# Substitutions in a Minibinder Against a Tick Dynein Light Chain

Let me begin with the surface itself. The binder covers a largely nonpolar sheet on the target, bordered by a helix on one side and dotted with a few charged and polar groups. The target is a dynein light chain from Ixodidae, the hard ticks, and the binder is a 74-residue minibinder. Everything I describe, structures and outcomes alike, was computed by a model; none of it was measured at the bench.

Target sequence: MEDNTFEEGTFVVDEVSAIIKEAMETIIGGNIYQHSKVPQWTNTTVEHILGQLTKMNKPFKYIVTCVIMEKNGAGLHTATSCYWDNTTDGSCTVRWENKTMYCIVSVFGLAI

Starting binder sequence: DDDELIERAIRAAMEVIEAIAEEEGEDVDSMTMRVIAMEDNDDDDDDDDDDTLTVTLEVEINGFLYIILVAFKR

This is the structural model for those sequences.
Amino acid sequence: MEDNTFEEGTFVVDEVSAIIKEAMETIIGGNIYQHSKVPQWTNTTVEHILGQLTKMNKPFKYIVTCVIMEKNGAGLHTATSCYWDNTTDGSCTVRWENKTMYCIVSVFGLAI
Amino acid sequence: DDDELIERAIRAAMEVIEAIAEEEGEDVDSMTMRVIAMEDNDDDDDDDDDDTLTVTLEVEINGFLYIILVAFKR
């Protein structure tokens, strides 16, 4: 059992996933895939997430990746799923989708 | 030091993309990656230490192009 010394010294997946989900809904939620918008959406999503992660004031360097992909024409409801790995370096991946596209964001926390 | 962070970010992005490709039912036969942009978001010369490096990668998987943005604070 390892309850590390501070919450500020640990990668808290629930907080990170909440930041990711909020960014996805705010920036790309409700949109239809537009290839010309992908660079803007990707950049804005990453900047938002990194800004929010920095405000947590944890001793981590964060790496944020964002990929937006057009769907192959199958219409699905909007869904979100999370995958994470709770090792010494934390990671959290959130997959978001709507009828026209996927958005996948991963955050990696590297202890410093 | 930045090289290690970039390598980890690229590997993580590749794992995510491979997982999505497999979910779509595609075998990954080929994957190429190149850096197409690199931006240092140090927007002035004051003592602000918000030094964010943003790397834009173009990844081609089985003929499909994806844009991956990797950002981290140096």

Two parts of the binder did most of the work at the start. Its third strand lay alongside a target strand, with the backbones of binder Leu69 and Ala71 hydrogen-bonded to those of target Cys66 and Val64. The side chain of binder Leu69 reached the target helix at Thr42, Asn43 and Val46. The binder's first helix crossed the sheet, setting Leu5, Ala12, Val16, Ile17 and Ile20 against target residues that included Ile63, Leu110, Phe108, Ile104, Val67 and Met69. Toward the end of that helix, binder Glu23 formed a salt bridge with target Arg95, and binder Glu24 hydrogen-bonded to target Tyr102.

Substitutions were tried in turn, each on the best design so far, which I will call the reference. At each one, you may want to guess before I go on.

1. The first variant carried F72L, on the binder's third strand. The complex formed by the target and the binder bearing F72L was predicted to be tighter than with the reference, so it became the new reference. Phe72 had packed on target Ile63. Leu72 kept that contact and added target Lys61, while Ala9, on the binder's helix, came to rest against target Phe108. Both side chains are nonpolar, so the preference may reflect a better fit for the smaller one, though the contacts only hint at this.

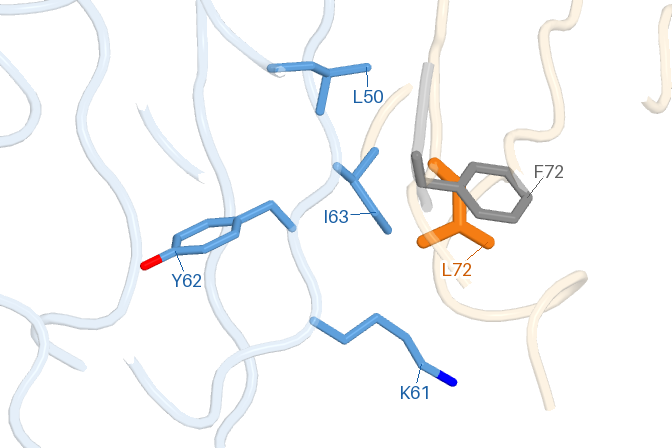
Close-up of F72L, with the old side chain in gray, the new one in orange and target residues Leu50, Lys61, Tyr62 and Ile63 in blue. In every panel, a dashed line is a polar contact in that particular model; the text follows the consensus of the predictions, so the two can differ.

2. Next came A21L, on the binder's first helix. Binder with A21L: a stronger predicted hit than the reference, and it was carried forward. Ala21 had made no steady contact with the target. Leu21 packed on target Met69, a residue already touched by the neighboring Ile20. The likely reason is simple: a larger nonpolar side chain covered more of a nonpolar patch that alanine was too short to use.

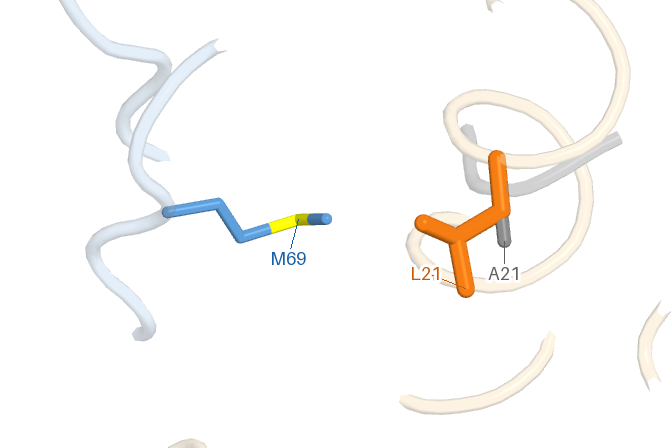
Close-up of A21L beside target residue Met69.

3. The third variant paired I20Q with E24Y, both on the binder's helix. Benchmarked against the reference, it was predicted to rank lower for binding, and the reference stayed put. Ile20 had packed on target Met69, Arg95, Tyr102 and Ile104; Gln20 kept only Ile104 and gained a hydrogen bond to Arg95. Glu24 had hydrogen-bonded to target Tyr102 and to the backbone of target Asn72, whereas Tyr24 merely packed on Tyr102. Lost nonpolar contact and lost hydrogen bonds may both have mattered, but the pair cannot be separated here.

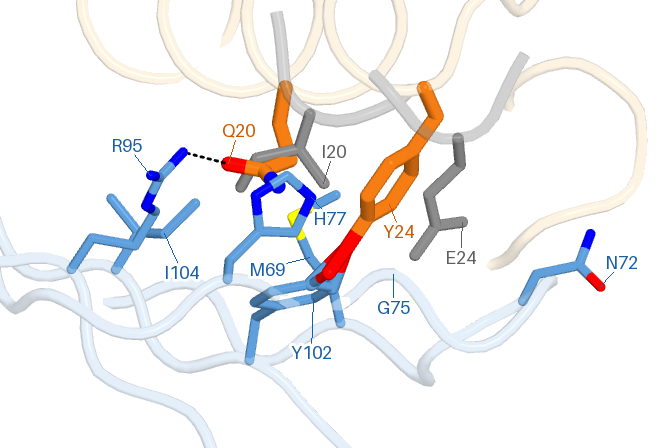
Close-up of I20Q and E24Y, with target residues Met69, Asn72, Gly75, His77, Arg95, Tyr102 and Ile104.

4. Then four changes were made to the binder at once: L5V and E24K on the helix, L69F and A71T on the third strand. The predicted outcome for binding was a steep decline, and the variant was dropped. In the reference, Leu5 packed on target Ile63 and Leu110, Glu24 held Asn72 and Tyr102, and the backbones of Leu69 and Ala71 paired with the target strand. In the variant, the model could not place any of the four new residues against the target with confidence. The set touched both halves of the interface, and nothing here says which substitution did the damage.

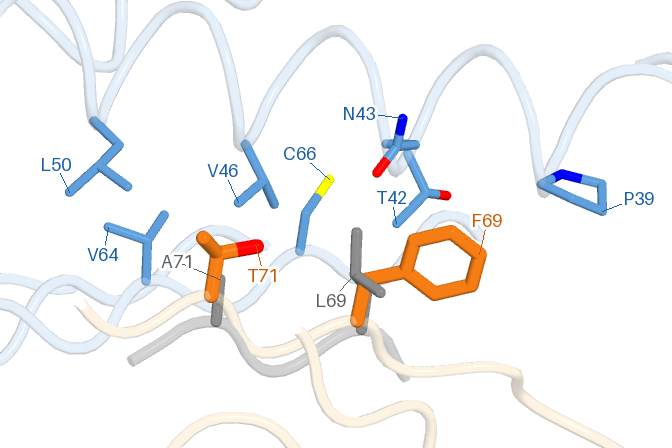
Close-up of L69F and A71T, with target residues Pro39, Thr42, Asn43, Val46, Leu50, Val64 and Cys66.

5. The fifth variant joined A13Q, on the helix, to K73L, near the end of the third strand. In this model, the two together appeared to leave the binder better at binding the target, and they were kept. Ala13 had only grazed target Thr65 and Val67. Gln13 hydrogen-bonded to Thr65 and to the backbone of Ile104, and packed on Val67 and Ile104. Lys73 had packed on target Leu50 and Thr54; Leu73 packed on Leu50 and Tyr62, with the backbone bond to Tyr62 intact. A polar side chain finding polar partners and a nonpolar one facing Leu50 both make chemical sense, but the gain belongs to the pair.

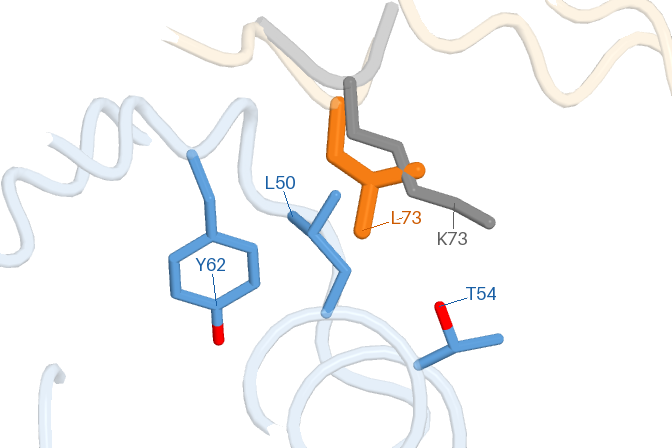
Close-up of K73L, with target residues Leu50, Thr54 and Tyr62.

6. Four substitutions came next: D2Y, A9M and A12F on the helix, and L73Y on the strand. The complex formed by the target and this binder was predicted to be looser than with the reference, which therefore stood. Asp2 had formed a salt bridge with target Lys61; Tyr2 packed on Lys61 and Leu110 instead. Met9 spread over Ile63, Thr65, Ser106 and Phe108, but Phe12 left Phe108 for Thr93, and Tyr73 swapped Leu50 and Tyr62 for Thr54. Losing the charge pair at Lys61 may have cost something, though no single substitution can be blamed.

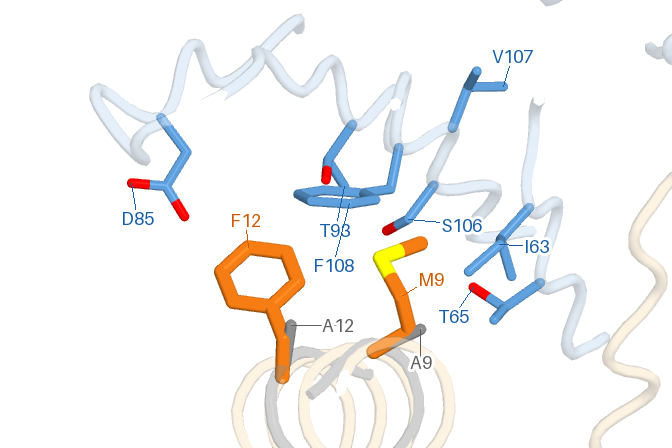
Close-up of A9M and A12F, with target residues Ile63, Thr65, Asp85, Thr93, Ser106, Val107 and Phe108.

7. The next variant combined L5E, on the helix, with D50R, in a binder loop. Binder with L5E and D50R: a stronger hit than the reference, by the model's prediction, and the new reference. Leu5 had packed on target Ile63 and Leu110, and Glu5 kept only Leu110. Asp50 had made slight contact with target Thr54, while Arg50 formed a salt bridge with target Glu47 and packed on Leu50. Binder Ala71 also settled on Leu50. Placing a positive charge near Glu47, where a negative one had been, is the plainest candidate reason, but L5E was not tested apart from it.

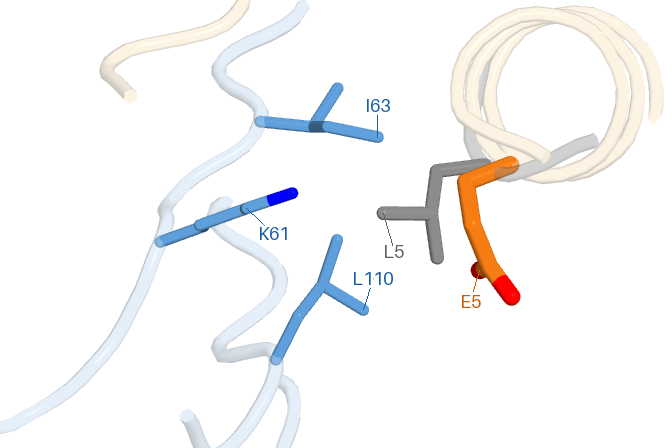
Close-up of L5E, with target residues Lys61, Ile63 and Leu110.

8. Then came I20V, on the helix, with L73Q, on the third strand. Benchmarked against the reference, this variant was predicted to rank lower for binding, and it was set aside. Val20 kept target Met69, Arg95 and Tyr102 but lost Ile104. Gln73 stayed on Leu50 and gained a hydrogen bond to Thr54, yet gave up its packing on Tyr62; its backbone bond to Tyr62 survived. Binder Ala71 also lost Leu50. Less nonpolar contact is a reasonable suspicion, with the two substitutions still entangled.

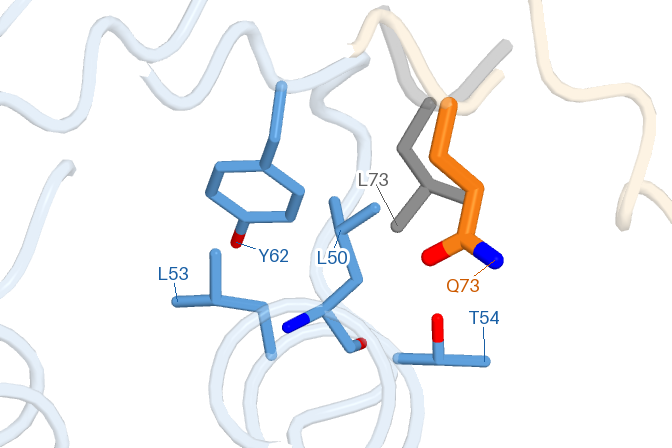
Close-up of L73Q, with target residues Leu50, Leu53, Thr54 and Tyr62.

9. Two changes were then made to the binder's nonpolar core contacts: I17M on the helix and I68A on the strand. The predicted outcome for binding was no real change, so the reference was retained. Met17 packed on target Val67 and Met69, just as Ile17 had, and Ala68 still rested on Val67. With all four side chains nonpolar and the contacts preserved, a level result is unsurprising.

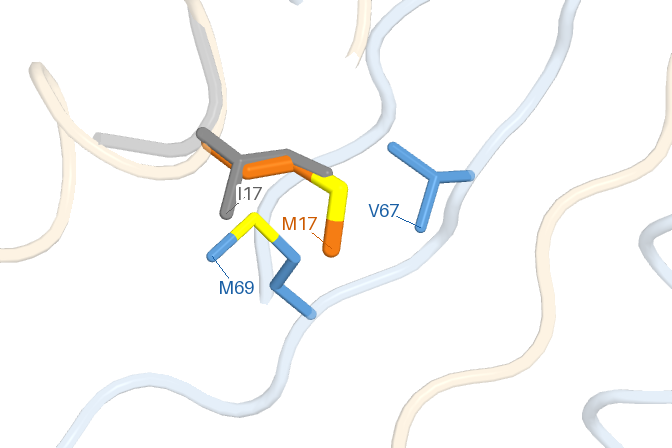
Close-up of I17M, with target residues Val67 and Met69.

10. The tenth variant returned to an earlier position with L72F, on the third strand. In this model, it appeared to leave the binder no better or worse at binding the target, and leucine stayed. Leu72 had packed on target Ile63; Phe72 reached Lys61, Tyr62, Ile63 and Leu110, and binder Glu24 gained packing on Asn72. The extra contacts brought no predicted benefit, and they do not explain why. The early gain from leucine here may have depended on the residues around it at the time.

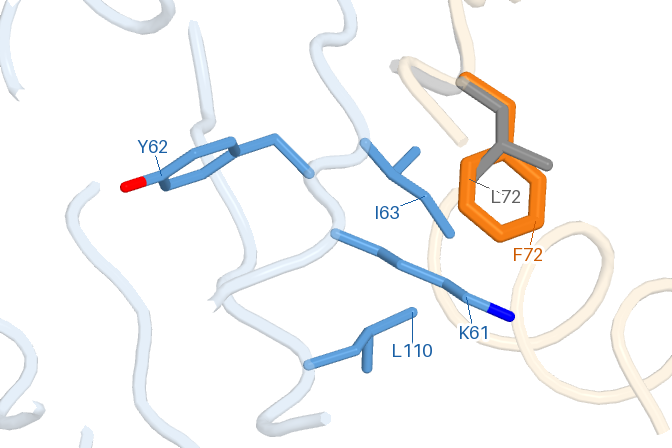
Close-up of L72F, with target residues Lys61, Tyr62, Ile63 and Leu110.

11. Four substitutions followed: D1S at the binder's start, D40F on its first strand, and D47Y and D48G in the loop. The complex formed by the target and this binder was predicted to be tighter than with the reference, and the set was carried forward. Neither Ser1 nor Phe40 touched the target steadily, and nor had the aspartates before them. Tyr47, though, packed on target Leu50 and Gly51, where Asp47 had touched nothing, and Gly48 came lightly against Thr54. Binder Arg50 gained a hydrogen bond to the backbone of Phe60, and Glu24 packed on Asn72. An aromatic ring in place of a charge beside Leu50 probably helped, but the four arrived together.

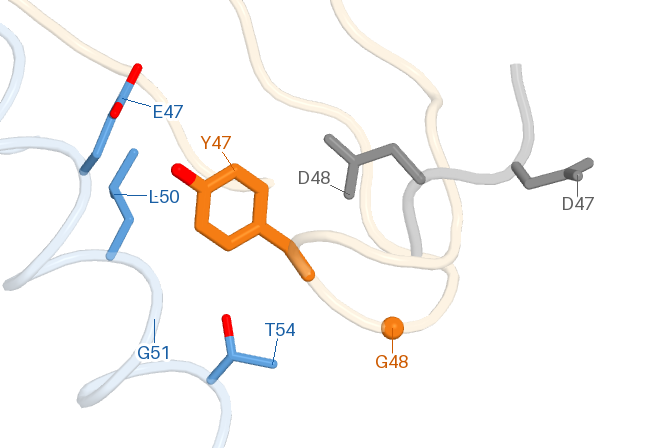
Close-up of D47Y and D48G, with the old binder laid onto the new pose and target residues Glu47, Leu50, Gly51 and Thr54.

12. Next was A37G, on the binder's first strand. Binder with A37G: a predicted hit comparable to the reference, which did not change. Neither Ala37 nor Gly37 made steady contact with the target. A small residue replaced a smaller one away from the interface, and the prediction hardly noticed.

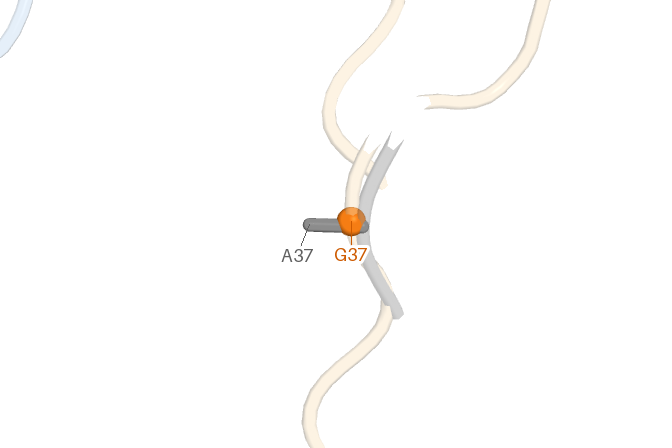
Close-up of A37G, where no target residue lies close enough to be drawn.

13. The following variant carried A19D, on the binder's helix. Benchmarked against the reference, it was predicted to rank equally for binding, and alanine was kept. Neither residue contacted the target. The new negative charge had no target partner, either to attract or to repel, which fits the flat result.

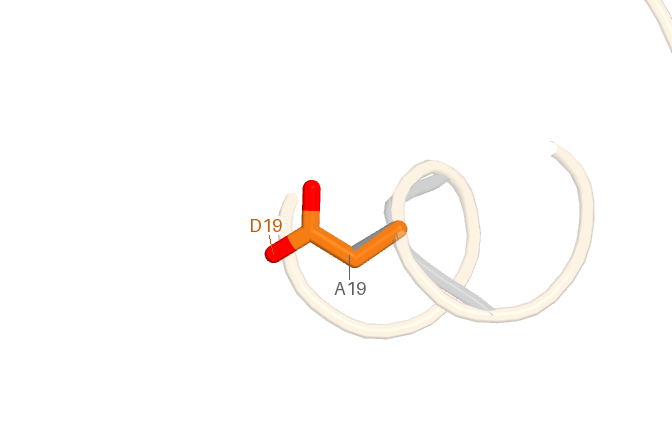
Close-up of A19D, where no target residue lies close enough to be drawn.

14. A change was then made to the binder's helix at a position that does face the target: V16N. The predicted outcome for binding was again no change, and the reference held. Val16 had packed on target Ile104, and so did Asn16, while nearby Gln13 lost its packing on Thr65. A polar side chain might have been expected to cost something against isoleucine. Perhaps the retained contact was enough.

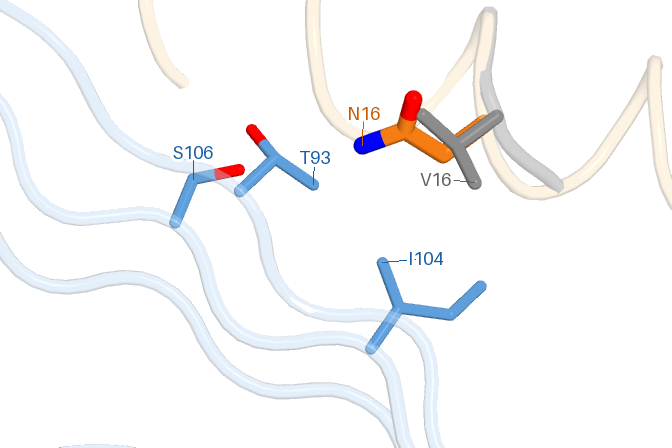
Close-up of V16N, with target residues Thr93, Ile104 and Ser106.

15. Then came I67Y, on the third strand. In this model, it appeared to leave the binder no better or worse at binding the target, so isoleucine remained. Ile67 had made only slight contact with target Cys66, Val67 and Ile68. Tyr67 packed on Val38, Pro39 and Thr42 and hydrogen-bonded to Asn43. That looks like a richer set of contacts, and they do not explain why no advantage was predicted.

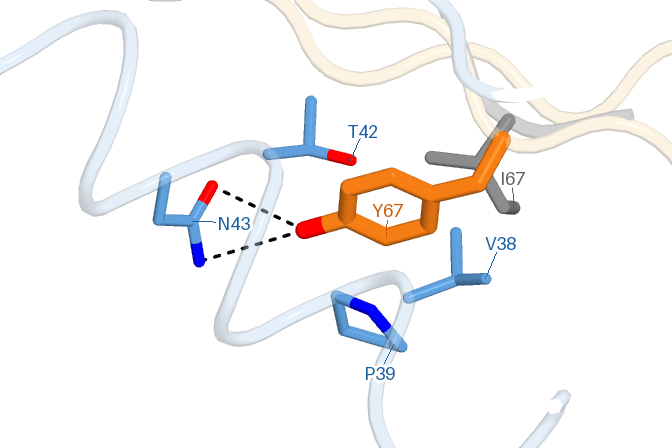
Close-up of I67Y, with target residues Val38, Pro39, Thr42 and Asn43.

16. The next variant brought four substitutions: E5L and Q13E on the helix, Y47D in the loop, and I67Y once more. The complex was predicted to be looser than with the reference, and the variant was rejected. Leu5 moved from target Leu110 to Ile63. Glu13 kept its hydrogen bond to Thr65 and found others at Ser106 and the backbone of Val67, but lost the one to the backbone of Ile104. Asp47 gave up Leu50 and Gly51 altogether, and Tyr67 made only slight contact this time. Since I67Y alone had been neutral, suspicion falls on the other three; the lost tyrosine packing is the clearest deficit.

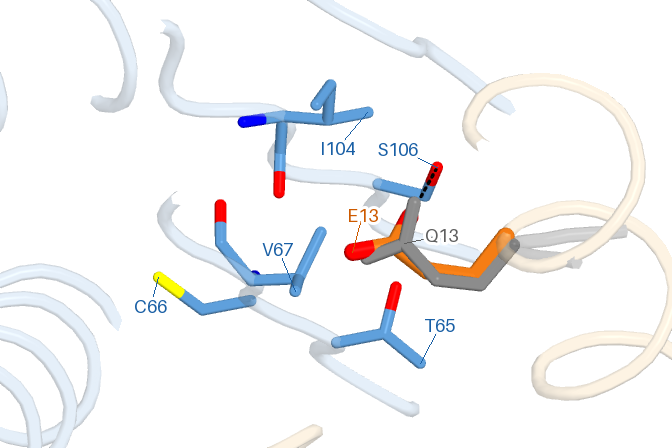
Close-up of Q13E, with target residues Thr65, Cys66, Val67, Ile104 and Ser106.

17. Next, A12T on the helix was paired with R74H at the binder's far end. Binder with A12T and R74H: a comparable hit to the reference, as predicted, and no replacement for it. Thr12 packed on target Phe108 more firmly than Ala12 had, while Gln13 lost its packing on Thr65. His74, like Arg74, made only slight contact with Lys61 and Ile112. These are small shifts, in keeping with a level outcome.

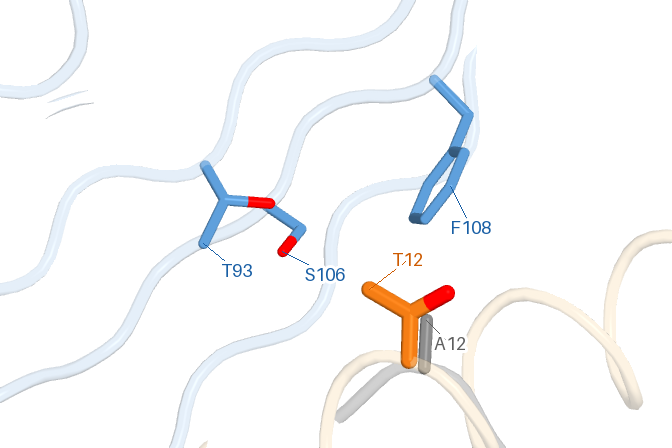
Close-up of A12T, with target residues Thr93, Ser106 and Phe108.

18. The last variant tested I20V by itself. Benchmarked against the reference, it was predicted to rank equally for binding, and isoleucine stayed. Val20 held target Met69, Arg95 and Tyr102 and lost only Ile104. Both side chains are nonpolar and close in size, which suits the result. It also shifts suspicion for the earlier loss with I20V and L73Q toward glutamine at 73, allowing for the different reference.

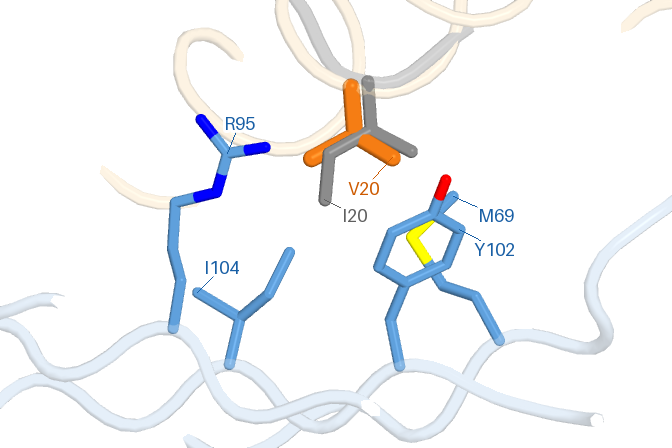
Close-up of I20V, with target residues Met69, Arg95, Tyr102 and Ile104.

The overall best was therefore the binder from the eleventh variant, predicted to bind far better than the starting design. It carried D1S, L5E, A13Q, A21L, D40F, D47Y, D48G, D50R, F72L and K73L.

Final binder sequence: SDDEEIERAIRAQMEVIEAILEEEGEDVDSMTMRVIAMEFNDDDDDYGDRDTLTVTLEVEINGFLYIILVALLR

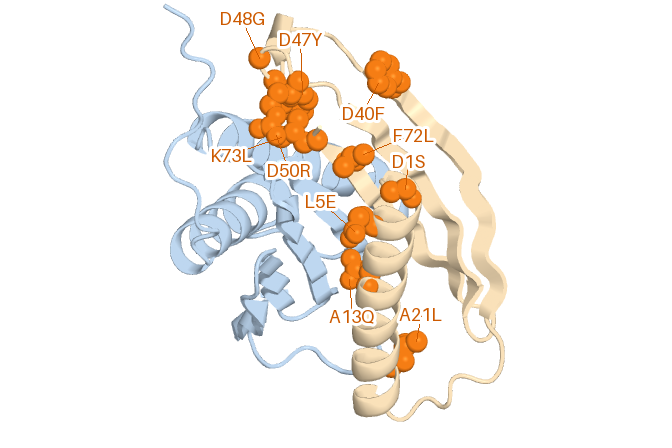
The whole final complex, with the target in pale blue, the binder in pale orange and the side chains that differ from the start as orange spheres.

So what does this target want from a binder, as far as the predictions go? First, a strand that pairs with its own. Binder residues 69, 71 and 73 carried that pairing, and the predictions favor leucine at 69 and 73 and a small alanine at 71. At 73, tyrosine and glutamine appeared only in weaker variants, each with other changes. Position 72 wants a nonpolar side chain: leucine won early, and phenylalanine later did equally well.

Second, a helix with a nonpolar face. Leucine at 21, the clearest single gain on the helix, covers target Met69. Position 20 accepts isoleucine or valine; glutamine there came with a loss, though alongside E24Y. Positions 17 and 68 tolerated other nonpolar residues, and even asparagine passed at 16.

Third, polar and charged groups where the target can answer them. The final model keeps binder Asp2 with target Lys61, Glu23 with Arg95, and Glu24 with Asn72 and Tyr102. Glutamine at 13 is favored for its hydrogen bonds to Thr65 and the backbone of Ile104. Glutamate at 5 and arginine at 50 won together, so their shares remain unknown; in the final model, Arg50 hydrogen-bonds to the backbone of Phe60. Tyrosine at 47 is favored for packing on Leu50 and Gly51, with the same caution about its companions.

What to avoid, on these predictions, is aspartate at 47, replacements for Glu24, and several simultaneous changes across the strand and helix. Residues that never meet the target, such as 19 and 37, offered nothing either way.